# Nanobody substitutions against a Chryseobacterium sigma-70 region 2 protein

Target, an RNA polymerase sigma-70 region 2 domain-containing protein from Chryseobacterium: MTKDVLQKYTDYELCSLIQQKNKSGFDLLYDQYCCLLYGLALKSVRSPEAAVEIVTITFENAWKTIHLYNHRKMKLSVWLVIVFINSTKKYLSSKNIAYTYNPKNFPSFIFDVVQDKAS

Starting binder, a 112-residue nanobody (VHH): EVQLVESGGGLVQAGGSLRLSCVASGITISSDIMAWYRQPPGNERDWVATIFDGLTFYADSVKGRFTVSRDNAKNTLYLQMNSLEPEDTATYYCWDYDRRIWGQGTLVTVSS

The site spanned a largely hydrophobic helical face of the target (Val78, Val81, Ile82, Ile85), the segment from Leu68 to Lys75, and a patch comprising Lys89, Tyr101, Pro103 and Phe106. Residues are numbered sequentially along each chain, not by an antibody scheme.

All structures and effects on binding were computational predictions, not measurements. Each mutant was built on, and compared with, the best design so far, called the reference.

## 1. Y97N

Versus the reference, Y97N was predicted to bind worse. The binder's Tyr97, in CDR3, had hydrogen-bonded to the backbone of target Leu68 and Asn70 while resting against Lys73 and Met74. The mutant could not be placed reliably, perhaps because asparagine is too short to do both jobs.

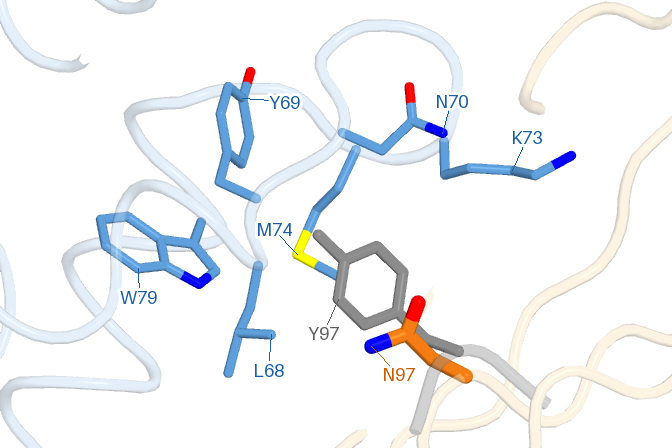
Y97N, with the old side chain in gray, the new one in orange, and target residues including Leu68, Asn70, Lys73 and Met74 in blue. Only one of the repeated predictions is pictured each time, with dashes for its possible hydrogen bonds; the description keeps to bonds found in a majority of the models.

## 2. F57D

The computed effect of F57D on binding was strongly unfavorable. Phe57, in the binder's CDR2, had lain against target Val78, Val81 and Phe106. No dependable complex emerged with aspartate, whose charge would be costly to bury among these nonpolar side chains.

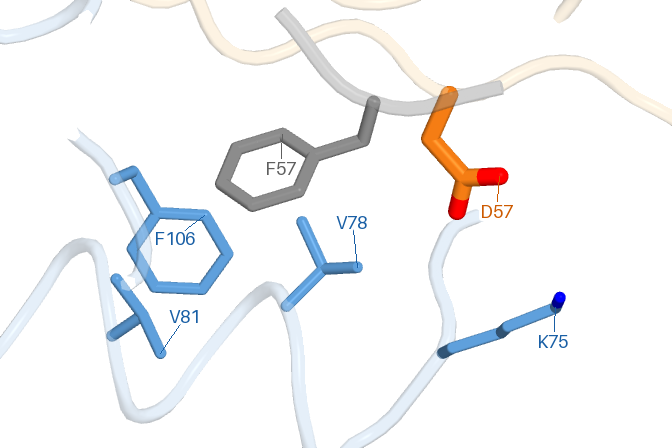
F57D beside target Val78, Val81 and Phe106.

## 3. F52R

With F52R in the binder, predicted affinity fell sharply. The CDR2 ring had covered target Ile82 and Ile85. The mutant's position was uncertain, and a flexible, charged arginine was probably a poor match for two isoleucines.

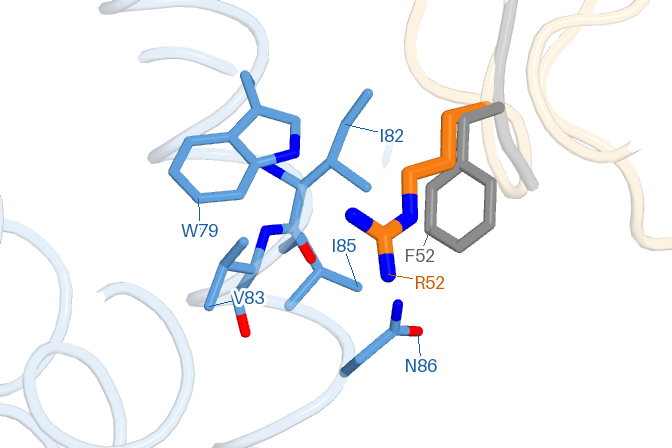
F52R, laid onto the reference pose, near target Ile82, Ile85 and Asn86.

## 4. Y97G

Y97G was modelled as unfavorable for binding. Glycine removed the side chain that had reached the target's Leu68 to Met74 segment, and no clear binding mode remained. As with asparagine, the missing tyrosine contacts were the likely cause.

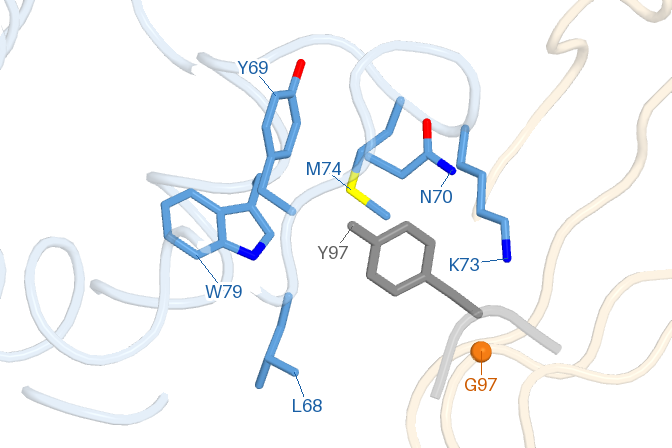
Y97G beside target Leu68, Asn70, Lys73 and Met74.

## 5. I33V/Y97Q/R99K

I33V/Y97Q/R99K was expected to bind worse than the reference, and its placement was unresolved. It shortened the CDR1 residue touching target Met74 and Ile82, removed the binder's Tyr97, and altered a CDR3 residue with no consistent contact. Losing the tyrosine was a plausible cause, though the three effects could not be separated.

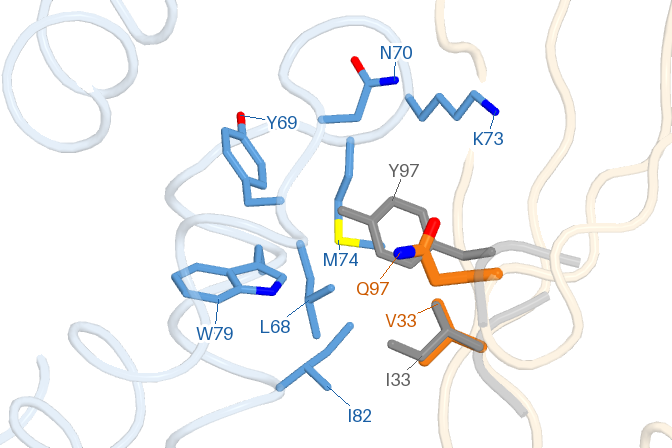
Y97Q and I33V near target Leu68, Asn70, Lys73, Met74 and Ile82.

## 6. F52Y

The predicted effect of F52Y on binding was favorable. Phenylalanine had touched target Ile82 and Ile85, whereas tyrosine touched Ile82 and Asn86 and hydrogen-bonded to the latter. A ring tipped with a hydroxyl appeared to suit this spot, where nonpolar surface meets a polar side chain. This mutant became the reference.

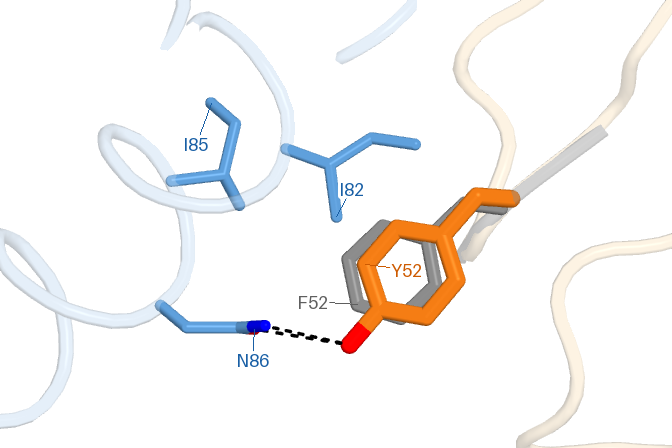
F52Y beside target Ile82, Ile85 and Asn86.

## 7. D53M

Putting D53M into the binder lowered predicted affinity steeply. Asp53, in CDR2, had formed a salt bridge with target Lys89, lain against Tyr101 and made a backbone hydrogen bond to it. The mutant had no trustworthy pose, possibly because neutral methionine could not pair with the lysine.

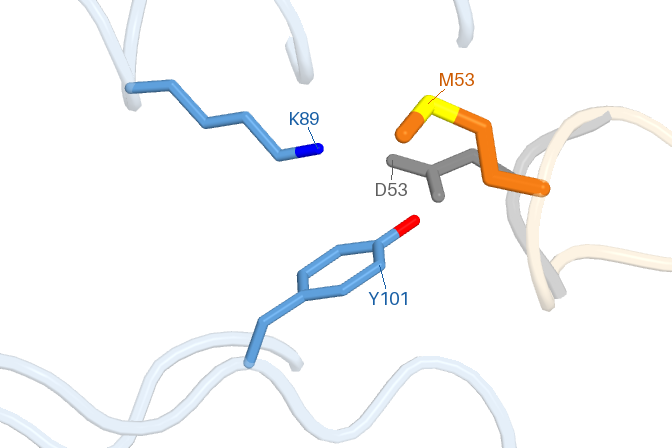
D53M, laid onto the reference pose, near target Lys89 and Tyr101.

## 8. D53E/L55V/W95Y

D53E/L55V/W95Y was computed to be favorable for binding. The binder's Glu53 kept the salt bridge to target Lys89 and both interactions with Tyr101. Val55, in CDR2, retained leucine's contacts with target Ile85, Pro103 and Phe106 and added Ile110. Tyr95, in CDR3, lay against target Lys73 as tryptophan had, and the binder's Tyr52 regained Ile85.

Each substitution preserved the chemistry of its position, and the somewhat wider nonpolar contact may have helped. None could be credited alone, and all three entered the reference.

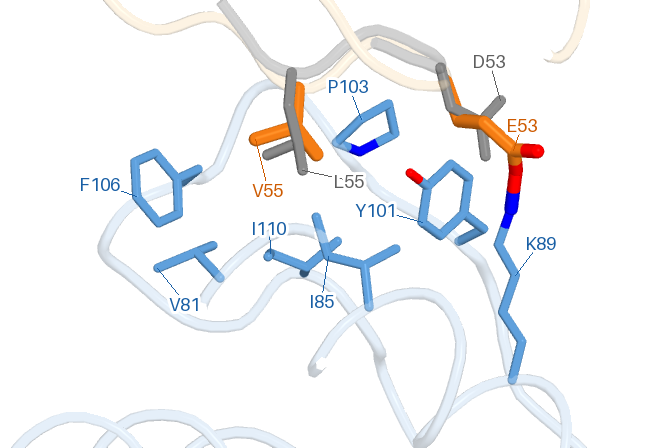
L55V and D53E among target Ile85, Lys89, Tyr101, Pro103, Phe106 and Ile110.

## 9. I33N/F57T/Y95R

Against the new reference, I33N/F57T/Y95R was predicted to bind far worse, and no credible complex was obtained. Polar side chains replaced two that had covered the target's hydrophobic face, including Ile82, and a positive charge replaced the ring beside target Lys73. Any of these could have contributed.

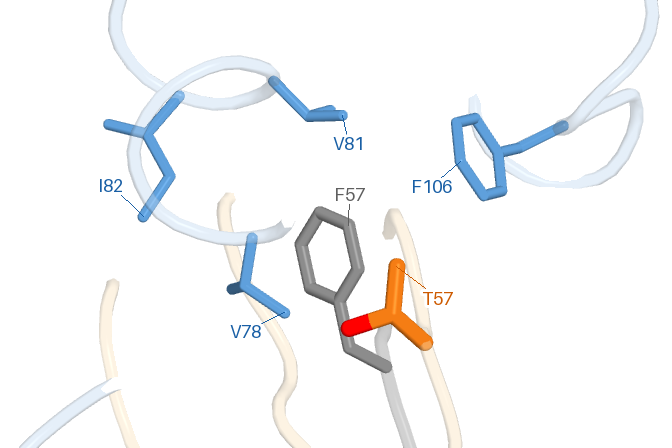
F57T beside target Val78, Val81, Ile82 and Phe106.

## 10. Y97K

The modelled effect of Y97K was strongly unfavorable, and the binder's orientation was left undetermined. Lysine lacked the ring and hydroxyl that had engaged target Leu68, Asn70, Lys73 and Met74. Repulsion from Lys73 may explain why it fared worse than asparagine or glycine.

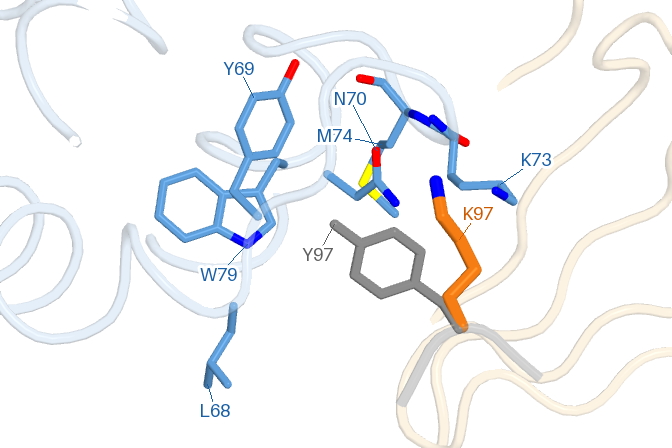
Y97K, laid onto the reference pose, near target Leu68, Asn70, Lys73 and Met74.

## 11. Y97E

With Y97E, predicted affinity fell. Glutamate touched only target Met74, losing both hydrogen bonds to the backbone and the packing against Asn70 and Lys73. It formed no salt bridge with that lysine, so an opposite charge nearby apparently could not stand in for tyrosine's fit.

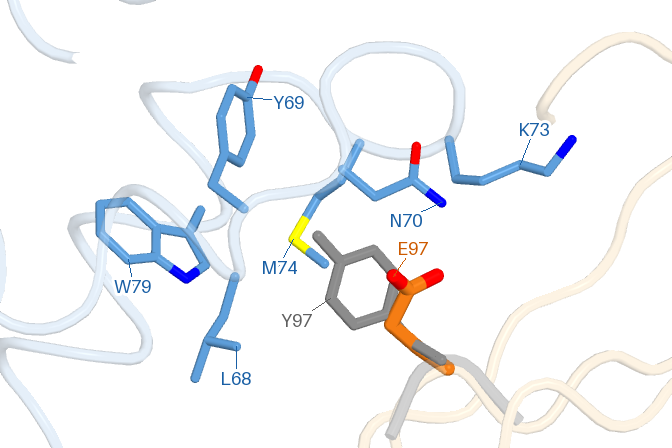
Y97E beside target Leu68, Asn70, Lys73 and Met74.

## 12. F57W/Y97F/R100L

F57W/Y97F/R100L was predicted to be highly unfavorable for binding and gave no reliable structure. It enlarged the ring facing target Val78 and Val81, removed the hydroxyl from the binder's Tyr97, and replaced a CDR3 arginine that only grazed target His67. Crowding or lost hydrogen bonds were possible causes, but neither was tested alone.

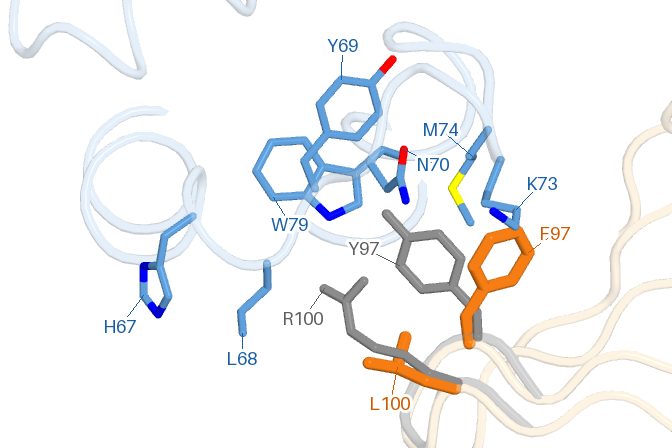
Y97F and R100L, laid onto the reference pose, near target His67, Leu68, Asn70 and Lys73.

## 13. Y52M

Versus the reference, Y52M was expected to bind far worse. Tyrosine had covered target Ile82 and Ile85, while the methionine mutant could not be positioned with any certainty. Together with F52R, this suggested that a flat ring mattered beyond hydrophobicity alone.

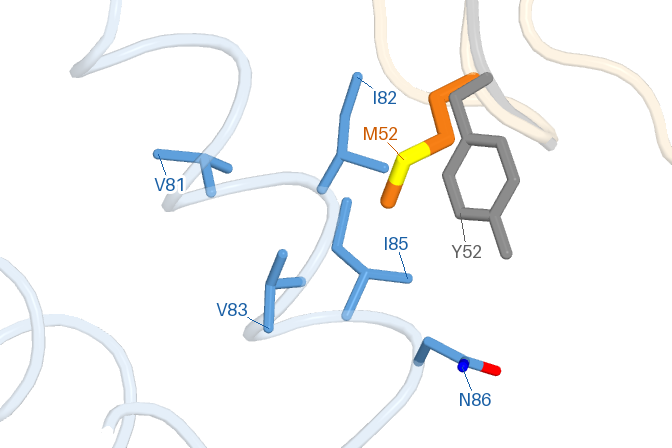
Y52M, laid onto the reference pose, near target Ile82, Ile85 and Asn86.

## 14. Y52S

The computed effect of Y52S was severely unfavorable. Serine still touched target Ile82 but not Ile85. Elsewhere, the binder's Val55 lost target Ile110, and framework Trp47 gained Lys75. A hydroxyl without the ring seemingly left too much of the helix uncovered.

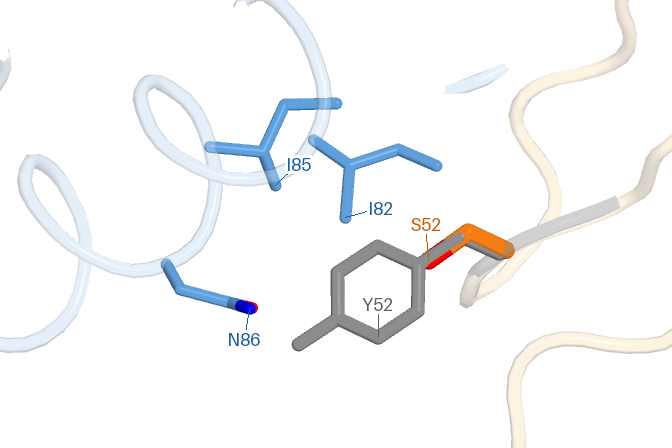
Y52S beside target Ile82, Ile85 and Asn86.

## 15. F57M

Introducing F57M caused a large drop in predicted affinity. Methionine kept target Val78, Val81 and Phe106 but lost Ile82, and the binder's Val55 lost Ile110. Meanwhile, the binder's Trp47 gained target Lys75 and Val78, and Thr50 also reached Val78. These mixed changes did not explain the size of the drop, though a rigid ring may fill the space better.

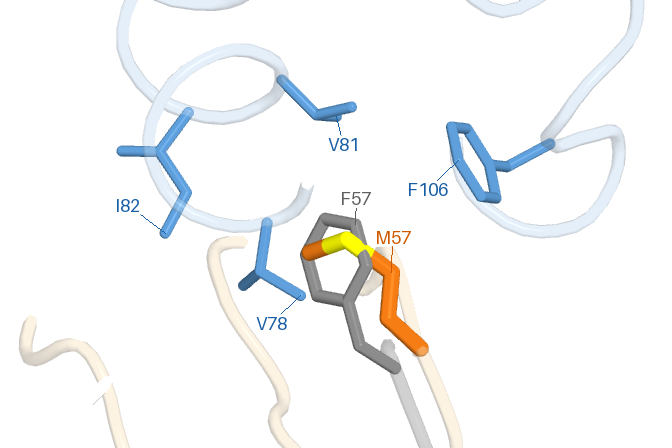
F57M among target Val78, Val81, Ile82 and Phe106.

## 16. R100D

R100D was predicted to be favorable for binding. The binder's Arg100 had only brushed target His67, whereas aspartate formed a salt bridge with Lys73. Reversing the charge probably turned a marginal position into a useful partner for a lysine already surrounded by the binder's aromatic rings. The substitution was carried into the reference.

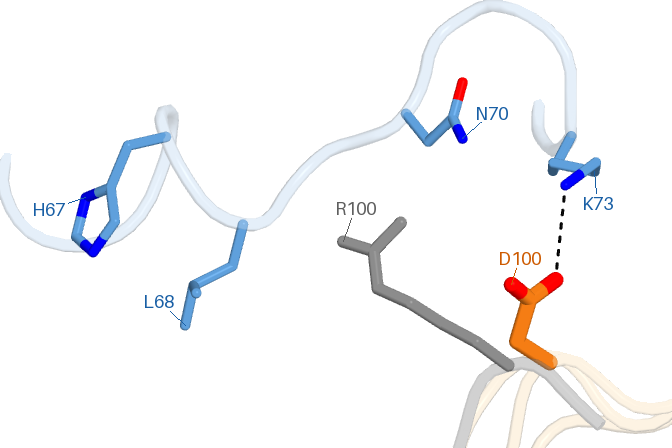
R100D near target His67 and Lys73.

## 17. E53Y

Relative to that reference, E53Y was modelled as binding far worse. Tyrosine still lay against target Tyr101 but lost the backbone hydrogen bond to it and the salt bridge to Lys89. The binder's framework Trp102 also lost contact with target Lys73. As with D53M, packing seemed unable to replace the acidic group.

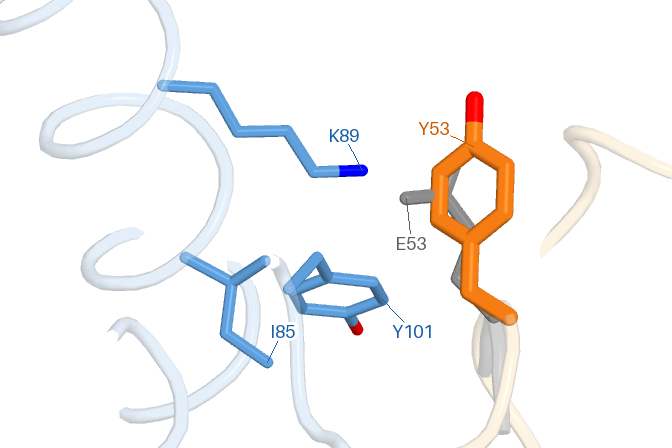
E53Y beside target Ile85, Lys89 and Tyr101.

## 18. G54R

The predicted effect of G54R was strongly unfavorable. Arginine pressed against target Pro103, which this CDR2 glycine had scarcely reached, but its neighbors shifted. The binder's Tyr52 lost packing against target Asn86, Val55 lost Ile110, and Glu53 exchanged its backbone hydrogen bond to Tyr101 for a different bond to that residue. The bulky side chain may have distorted the loop.

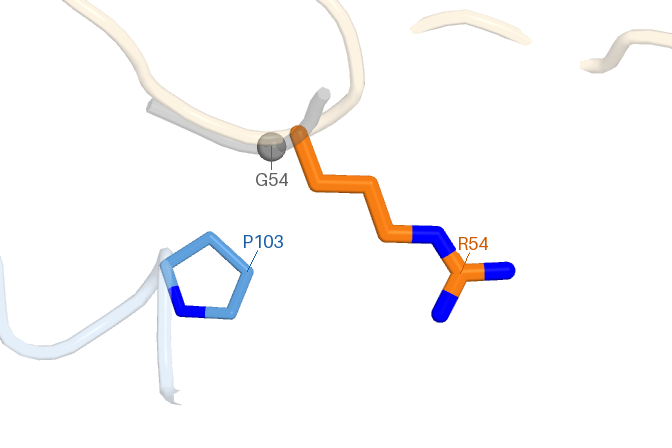
G54R beside target Pro103.

## 19. G54A

With G54A, computed affinity fell. Alanine touched target Pro103 and Lys104, and the binder's Phe57 picked up Ile82. However, the binder's Glu53 again traded away its backbone hydrogen bond to target Tyr101, and Val55 again lost Ile110. That even a methyl group did this suggested the loop relied on glycine's small size or backbone freedom.

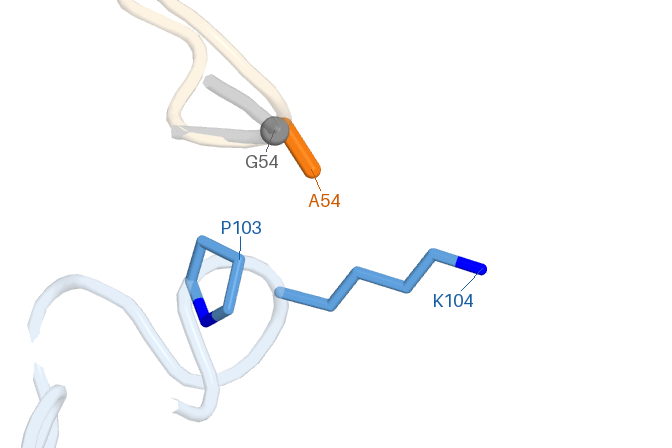
G54A beside target Pro103 and Lys104.

## Final design

The best design was mutant 16, carrying F52Y/D53E/L55V/W95Y/R100D. It had a confidently modelled interface and was predicted to bind far better than the starting nanobody.

Final sequence: EVQLVESGGGLVQAGGSLRLSCVASGITISSDIMAWYRQPPGNERDWVATIYEGVTFYADSVKGRFTVSRDNAKNTLYLQMNSLEPEDTATYYCYDYDRDIWGQGTLVTVSS

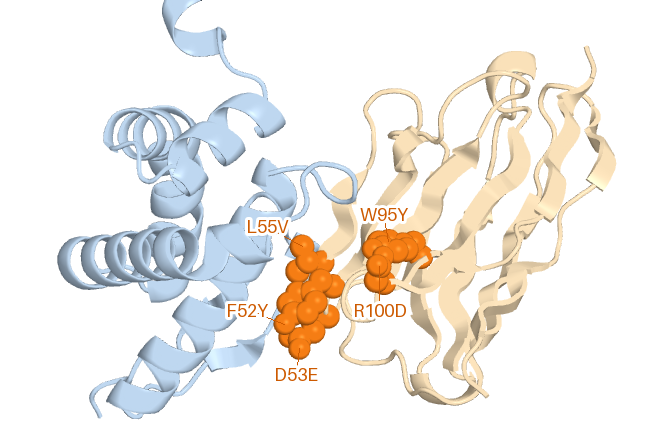
The final complex, with the target in pale blue, the binder in pale orange and side chains that differ from the start as orange spheres.

## What the predictions favored

On the target's helical face, the predictions favored aromatic rings from CDR2: Phe57 over Val78, Val81 and Phe106, and Tyr52 over Ile82 and Ile85. That tyrosine also hydrogen-bonded to target Asn86, though not in every model. The binder's Ile33 and Val55 extended the nonpolar cover, but neither position was varied alone. Between the two rings, the loop did best with an acid at 53, facing target Lys89, and glycine at 54.

At the other end of the site, the predictions favored the binder's Tyr97, which bonded to the backbone of target Leu68 and Asn70. They also favored Asp100 as a charge partner for target Lys73, which lay among the binder's Tyr37, Tyr95, Tyr97 and Trp102.

The changes to avoid, on these predictions, were nonaromatic residues at binder positions 52 and 57 (even methionine), loss of the negative charge at 53, added bulk at 54, and replacement of Tyr97, especially by lysine.